Mutating a minibinder against a Halostella DUF7344 protein

The target is a DUF7344 domain-containing protein from Halostella, and the sequence used may be just one domain of it.

Target sequence: MSQSTHAAEETGPETLTEDERHRLLSAPQRRFALDALADRTVPLGVEELAAAVAAPPDSGTADGRTVRRTATALHHNHLPAMDDAGVIDYDAEANAIESCNVCPAALLD

The site is mostly helical and includes target Arg68, Arg69, Thr72, His76, Asn77 and Asp84, with Ala92 and Glu93 in a loop. The binder is a helical protein of 72 residues.

Starting binder: DLWDRFERIATRIFRFIRASRPYVTEESVETLGSMLRELREVVEAAGNDEDMLSILNRYVREYEVFKRLAAQ

Backbone model:
Amino acid sequence: MSQSTHAAEETGPETLTEDERHRLLSAPQRRFALDALADRTVPLGVEELAAAVAAPPDSGTADGRTVRRTATALHHNHLPAMDDAGVIDYDAEANAIESCNVCPAALLD
Amino acid sequence: DLWDRFERIATRIFRFIRASRPYVTEESVETLGSMLRELREVVEAAGNDEDMLSILNRYVREYEVFKRLAAQ
């Protein structure tokens, strides 16, 4: 009796072209968002992601105005771009990243 | 605050595009163009803030797509 279960785990990345990868990584805030996603679980709210992206690594927390500006840029530009490329599933109505379809650390390499 | 105004207009544009995408008309193209002119005025008043420009340019690209869809 053989039990071979092939769980369809989406652990491997969707294949991005090198051009698509280069365009995504050209924006510093998209790189920072990917780095923040690597350390977090989904679903993840845009405000929480914005706080992580806006905070300097060694200098403390970002102020509320910087976080809000970052959240605006993520919502209207960067998360839609990452969703268009298939890297994430962004629910713009809920302001939440529902899934990350690519390993962020692997993409940043 | 210019950021508050920018965000409100950008959110209106976002909602309008999502509502219009299933069926784009010449009227929807004209309306989106008007919203973009309003958004551009805020960007200029803010001294062409780099983040505002980036968002504006993304919505200008959506506007070009709307024009193509309406012409079909």

All structures and binding outcomes here come from computer prediction, not from any assay. Each mutant is made from, and compared with, the working design, meaning the best so far. Mutations are always in the binder.

Problem: What does T11L, in helix 1, do?

Solution: It is predicted to be neutral and is not kept. Binder Thr11 only grazes target His76. The more hydrophobic leucine settles against that ring, but the added contact brings no clear gain.

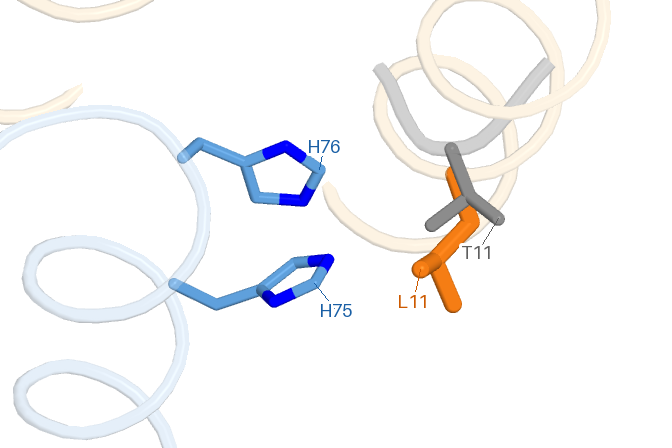
T11L beside target His75 and His76, with the old side chain gray, the new one orange and target residues blue. Dashes in these pictures mark polar contacts in a single prediction; the description keeps to bonds found in a majority of the models.

Problem: How does F66W, in helix 3, fare?

Solution: It scores about level with the working design, which stands. Neither aromatic ring makes lasting contact with the target, which probably explains the indifference.

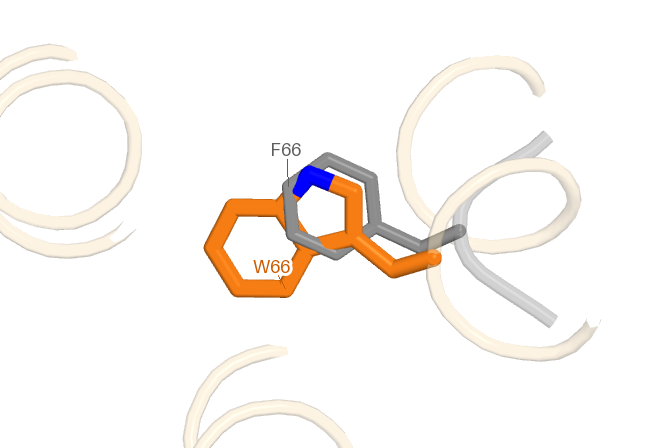
F66W, with no target residue near enough to draw.

Problem: What follows from pairing W3E in helix 1 with R58M in helix 3?

Solution: Predicted affinity falls sharply, and the pair is discarded. Binder Trp3 lay against target Arg69 and Thr72, while binder Arg58 rested on target Pro80 and formed a salt bridge with Asp84. The mutant gives up both a broad ring and a positive charge. It cannot be placed reliably on the target, and either loss could be responsible.

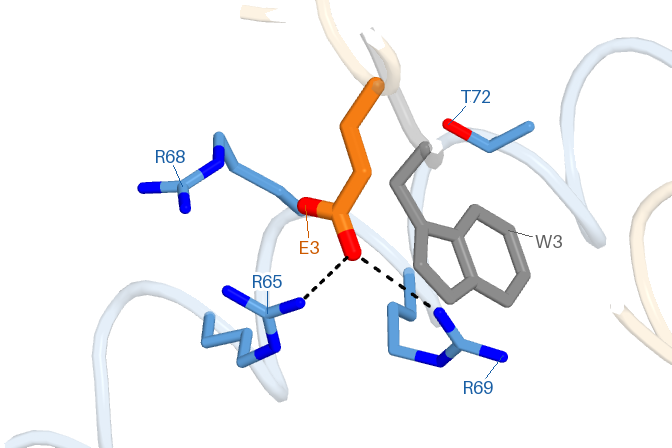
W3E with target Arg65, Arg68, Arg69 and Thr72.

Problem: What is the effect of A10F, in helix 1?

Solution: It is predicted to be strongly deleterious and is dropped. Binder Ala10 sits against target His76, whereas the mutant has no dependable bound position. Alanine's methyl group may be a close fit for a space that cannot take a phenyl ring.

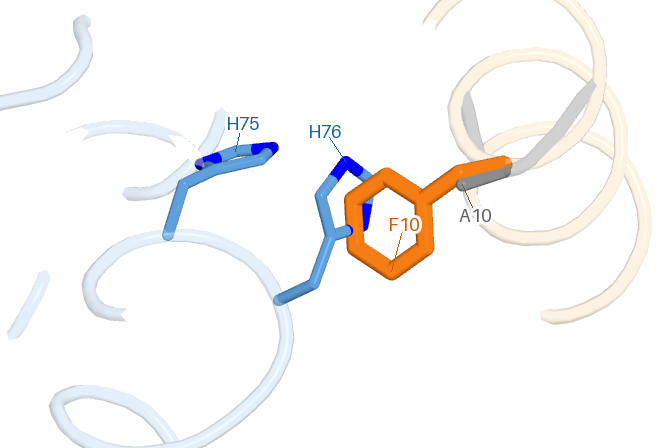
A10F laid onto the earlier design's pose, with target His75 and His76.

Problem: How does T11L fare alongside E26R, in helix 2?

Solution: The pair outperforms the working design in silico, and both mutations are carried forward. Binder Leu11 again lies against target His76, while position 26 has no persistent target contact with either charge. Since T11L alone was neutral, E26R seems to matter, by itself or in combination, but the contacts do not show how.

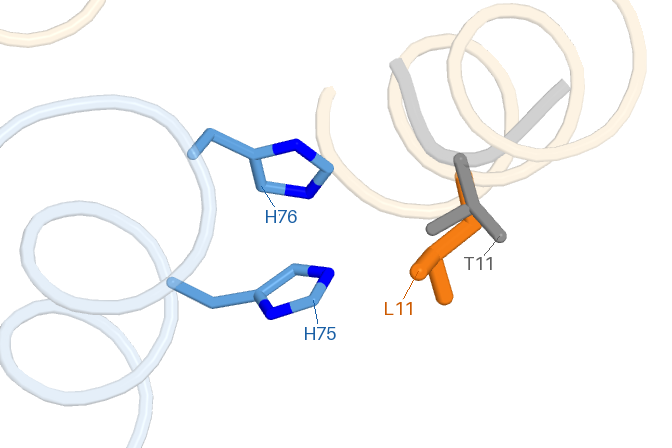
T11L with target His75 and His76.

Problem: What happens with R58H, in helix 3?

Solution: It scores below the working design and is set aside. Binder His58 hydrogen-bonds to the backbone of target His76 and leans on Asn77, but arginine's contact with Pro80 and salt bridge to Asp84 are gone. Elsewhere, binder Phe14 gains contact with target His76 as Leu11 loses it, and binder Asp51 pairs with target Arg69. These gains apparently cannot replace a long, charged side chain reaching Asp84.

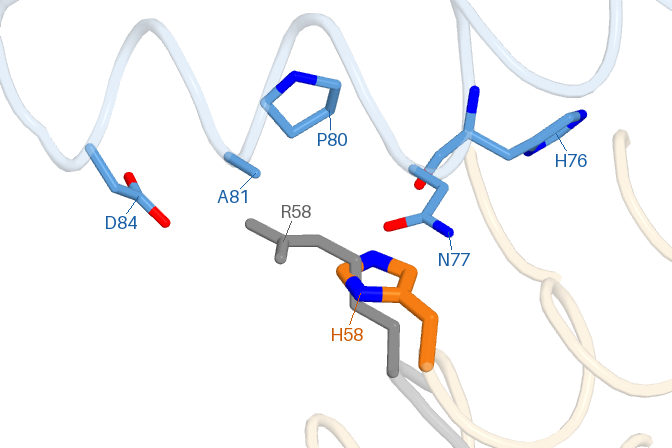
R58H with target His76, Asn77, Pro80 and Asp84.

Problem: What does R18V, in helix 1, do?

Solution: Predicted affinity rises, and Val18 joins the working design. Binder Arg18 lay against target Glu93 and formed a salt bridge with it. Valine only brushes Glu93, and binder Phe14 now rests on that residue. An exposed salt bridge can be worth little, and the shorter side chain may let Phe14 sit better against the loop.

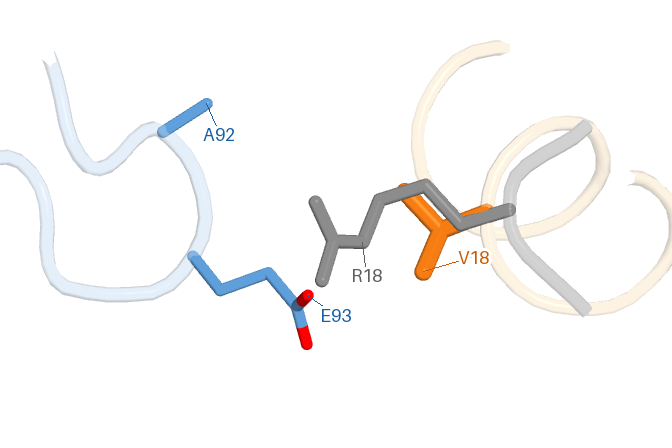
R18V with target Ala92 and Glu93.

Problem: How does D49Y, in the loop before helix 3, fare with I55L, in that helix?

Solution: The mutant underperforms badly in silico and is not kept. Binder Asp49 has no lasting target contact in the working design, while Ile55 nestles against target Thr72 and His76. Leucine's different branching might spoil that fit, or tyrosine might disturb the loop. The mutant's placement is too uncertain to tell.

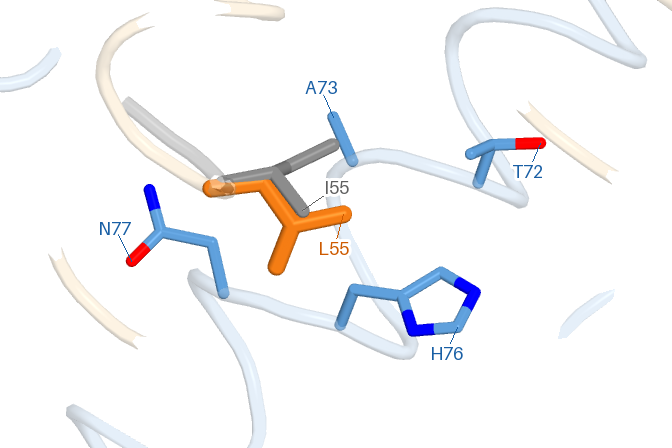
I55L laid onto the earlier design's pose, with target Thr72, Ala73, His76 and Asn77.

Problem: What comes of A70L, in helix 3?

Solution: Predicted affinity is essentially unchanged, so Ala70 stays. Neither side chain engages the target, leaving the extra hydrophobic bulk no evident role in the interface.

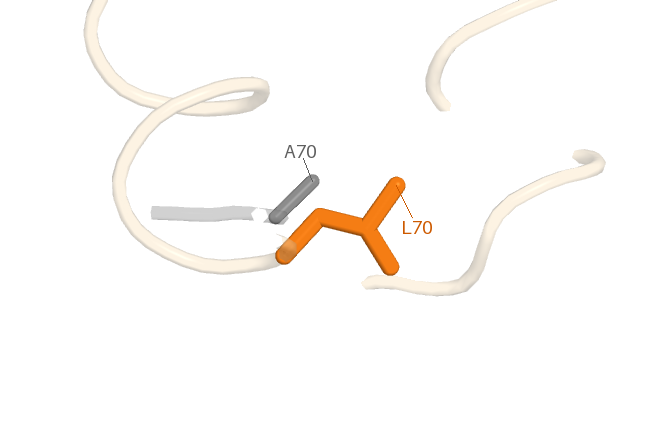
A70L, with no target residue within drawing range.

Problem: What is the effect of A10Q, in helix 1?

Solution: It is predicted to impair binding severely and is discarded. Alanine's contact with target His76 gives way to an uncertain placement of the binder. Glutamine is flexible and polar, unlike phenylalanine, so their shared result suggests that side-chain size matters here.

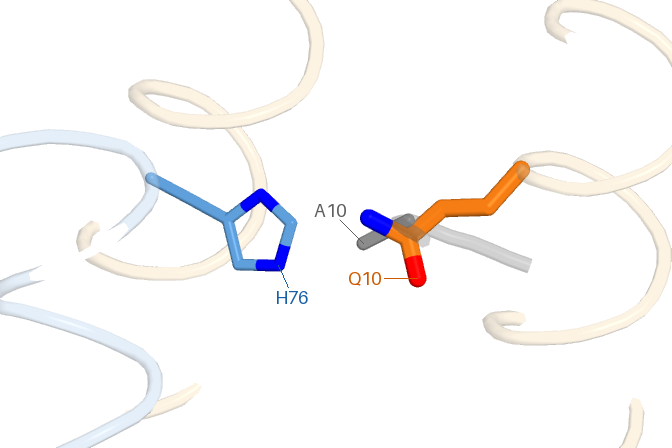
A10Q laid onto the earlier design's pose, with target His76.

Problem: How do D4R and E7F, both in helix 1, fare together?

Solution: They score far below the working design and are dropped. Binder Asp4 lightly touched target Arg68, and binder Glu7 hydrogen-bonded to target Thr72. The mutant yields no trustworthy complex. A positive charge near Arg68 could be repelled, and phenylalanine cannot make that hydrogen bond, but the effects cannot be separated.

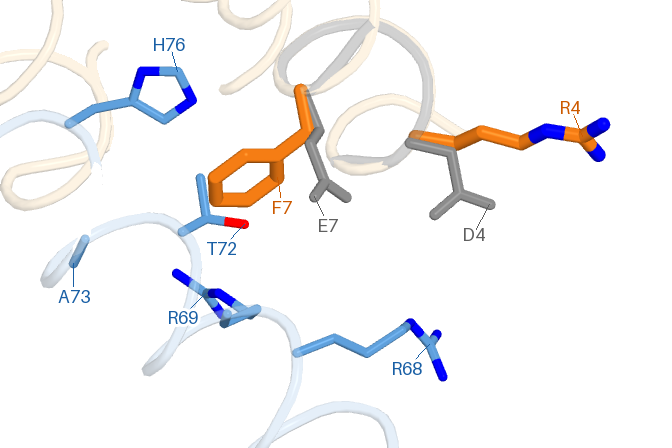
D4R and E7F laid onto the earlier design's pose, with target Arg68, Arg69 and Thr72.

Problem: What happens with A10G, in helix 1?

Solution: Predicted affinity falls steeply, so Ala10 stays. Glycine removes the methyl group that met target His76, and no convincing bound arrangement remains. Taken with the larger replacements, this suggests that alanine fills the space without crowding it. Glycine may also loosen the helix.

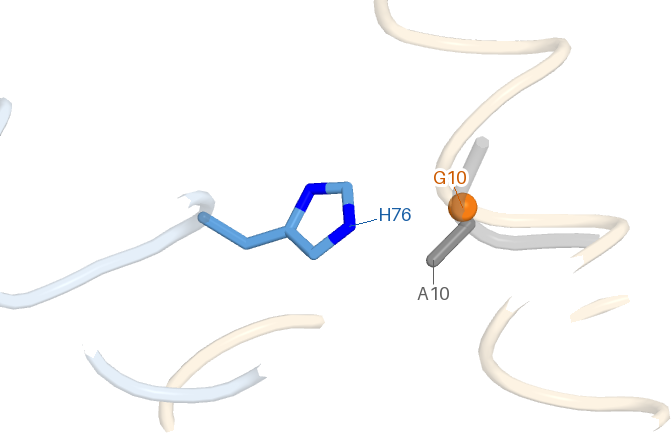
A10G with target His76.

Problem: What does R58L, in helix 3, do?

Solution: It is predicted to be highly deleterious and is not adopted. Binder Leu58 keeps arginine's contact with target Asn77 but loses Pro80 and the salt bridge to Asp84. Binder Phe14 also slips off target Glu93. As with histidine, the likely cost is arginine's reach and charge.

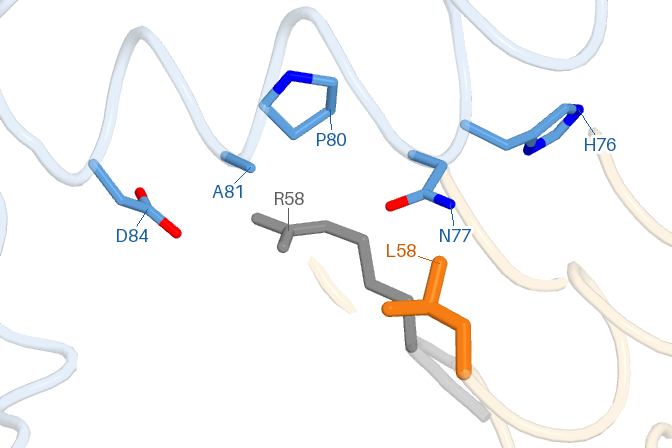
R58L with target Asn77, Pro80 and Asp84.

Problem: What follows from combining S54H and I55F, in helix 3?

Solution: The mutant underperforms by a wide margin in silico, and neither mutation is kept. Binder Ser54 skimmed target Asn77, and Ile55 fitted against target Thr72 and His76. With rings at both positions, the binder has no reliable placement. Crowding is plausible, though either ring could cause it.

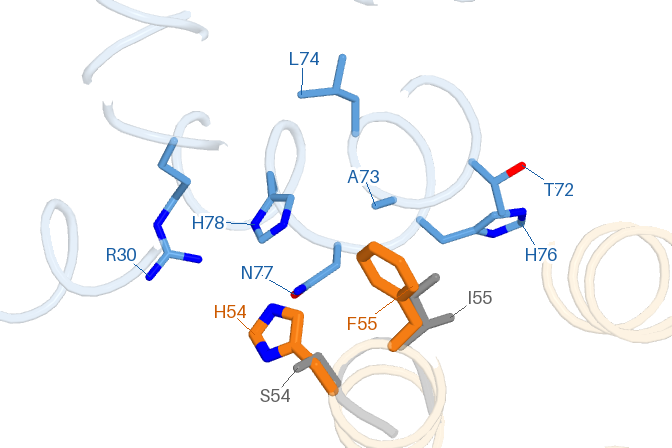
S54H and I55F laid onto the earlier design's pose, with target Thr72, Ala73, His76 and Asn77.

Problem: How does D49T, in the loop before helix 3, fare?

Solution: It scores far below the working design and is discarded. Neither residue holds a lasting target contact in this comparison, so the contacts do not explain the drop. Binder Asp49 does form a salt bridge with target Arg69 in the starting design, so its charge may matter, as may its influence on loop shape.

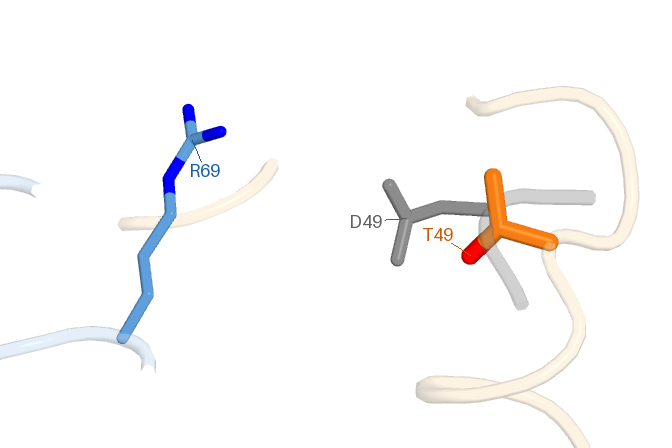
D49T with target Arg69.

Problem: What comes of F14D in helix 1 with D51E in helix 3?

Solution: The pair is predicted to impair binding greatly and is dropped. Binder Phe14 spanned target His75, Ala92 and Glu93, while binder Asp51 only glanced off target Gln29. The mutant's position on the target is unresolved. Replacing a broad ring with a negative charge near Glu93 looks costly, though a role for D51E cannot be excluded.

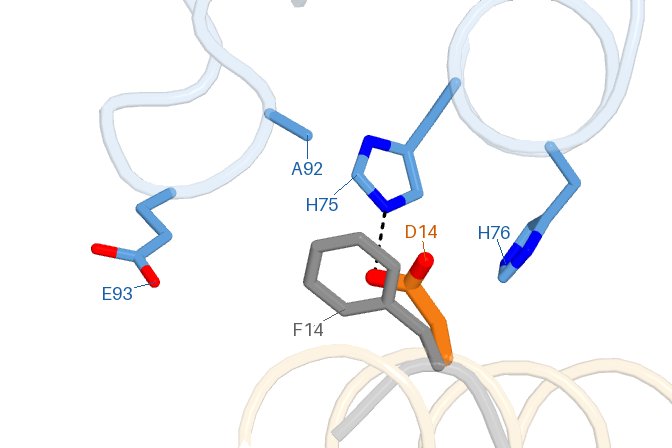
F14D with target His75, His76, Ala92 and Glu93.

Problem: What is the effect of S54G, in helix 3?

Solution: It is predicted to be beneficial and enters the working design. Serine and glycine both make only faint contact with target Asn77, so the contacts offer no clear reason. Removing the side chain may let the helix settle more comfortably.

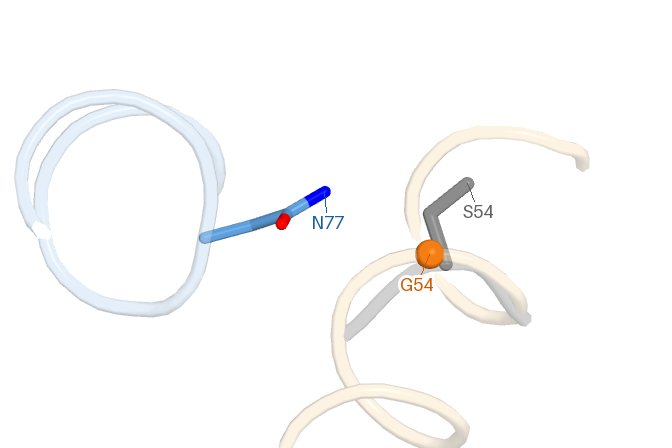
S54G with target Asn77.

The best design overall carries T11L, R18V, E26R and S54G. It far outperforms the starting binder in silico, and its interface is predicted with confidence.

Final binder: DLWDRFERIALRIFRFIVASRPYVTRESVETLGSMLRELREVVEAAGNDEDMLGILNRYVREYEVFKRLAAQ

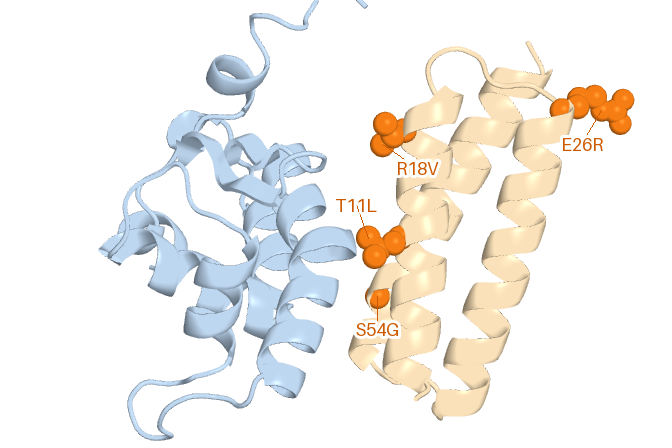
The whole final complex, with the target pale blue, the binder pale orange and side chains that differ from the start as orange spheres.

The predictions favor a close, largely nonpolar fit around target His76. Binder Ala10, Leu11, Ile55 and Tyr59 all meet it, and Tyr59 adds a hydrogen bond. Alanine is preferred at position 10 over both larger and smaller replacements. Binder Trp3 covers target Arg69 and Thr72, and binder Phe14 covers target His75, Ala92 and Glu93. These rings and Ile55 look worth keeping, although they were changed only in double mutants.

Around this core, the predictions favor matched charges. Binder Arg58 reaches target Asp84, binder Asp4 and Glu7 pair with target Arg68, and binder Asp49 pairs with target Arg69. Single mutations support Arg58 and Asp49, while the evidence for Asp4 and Glu7 is joint. Not every salt bridge is needed, since valine is preferred to arginine at position 18. Glycine is favored at 54, and Arg26 only as tested with Leu11.

The predictions argue against resizing Ala10, shortening Arg58 or removing the acids that face the target's arginines, and they show no gain from extra bulk at binder positions 66 and 70.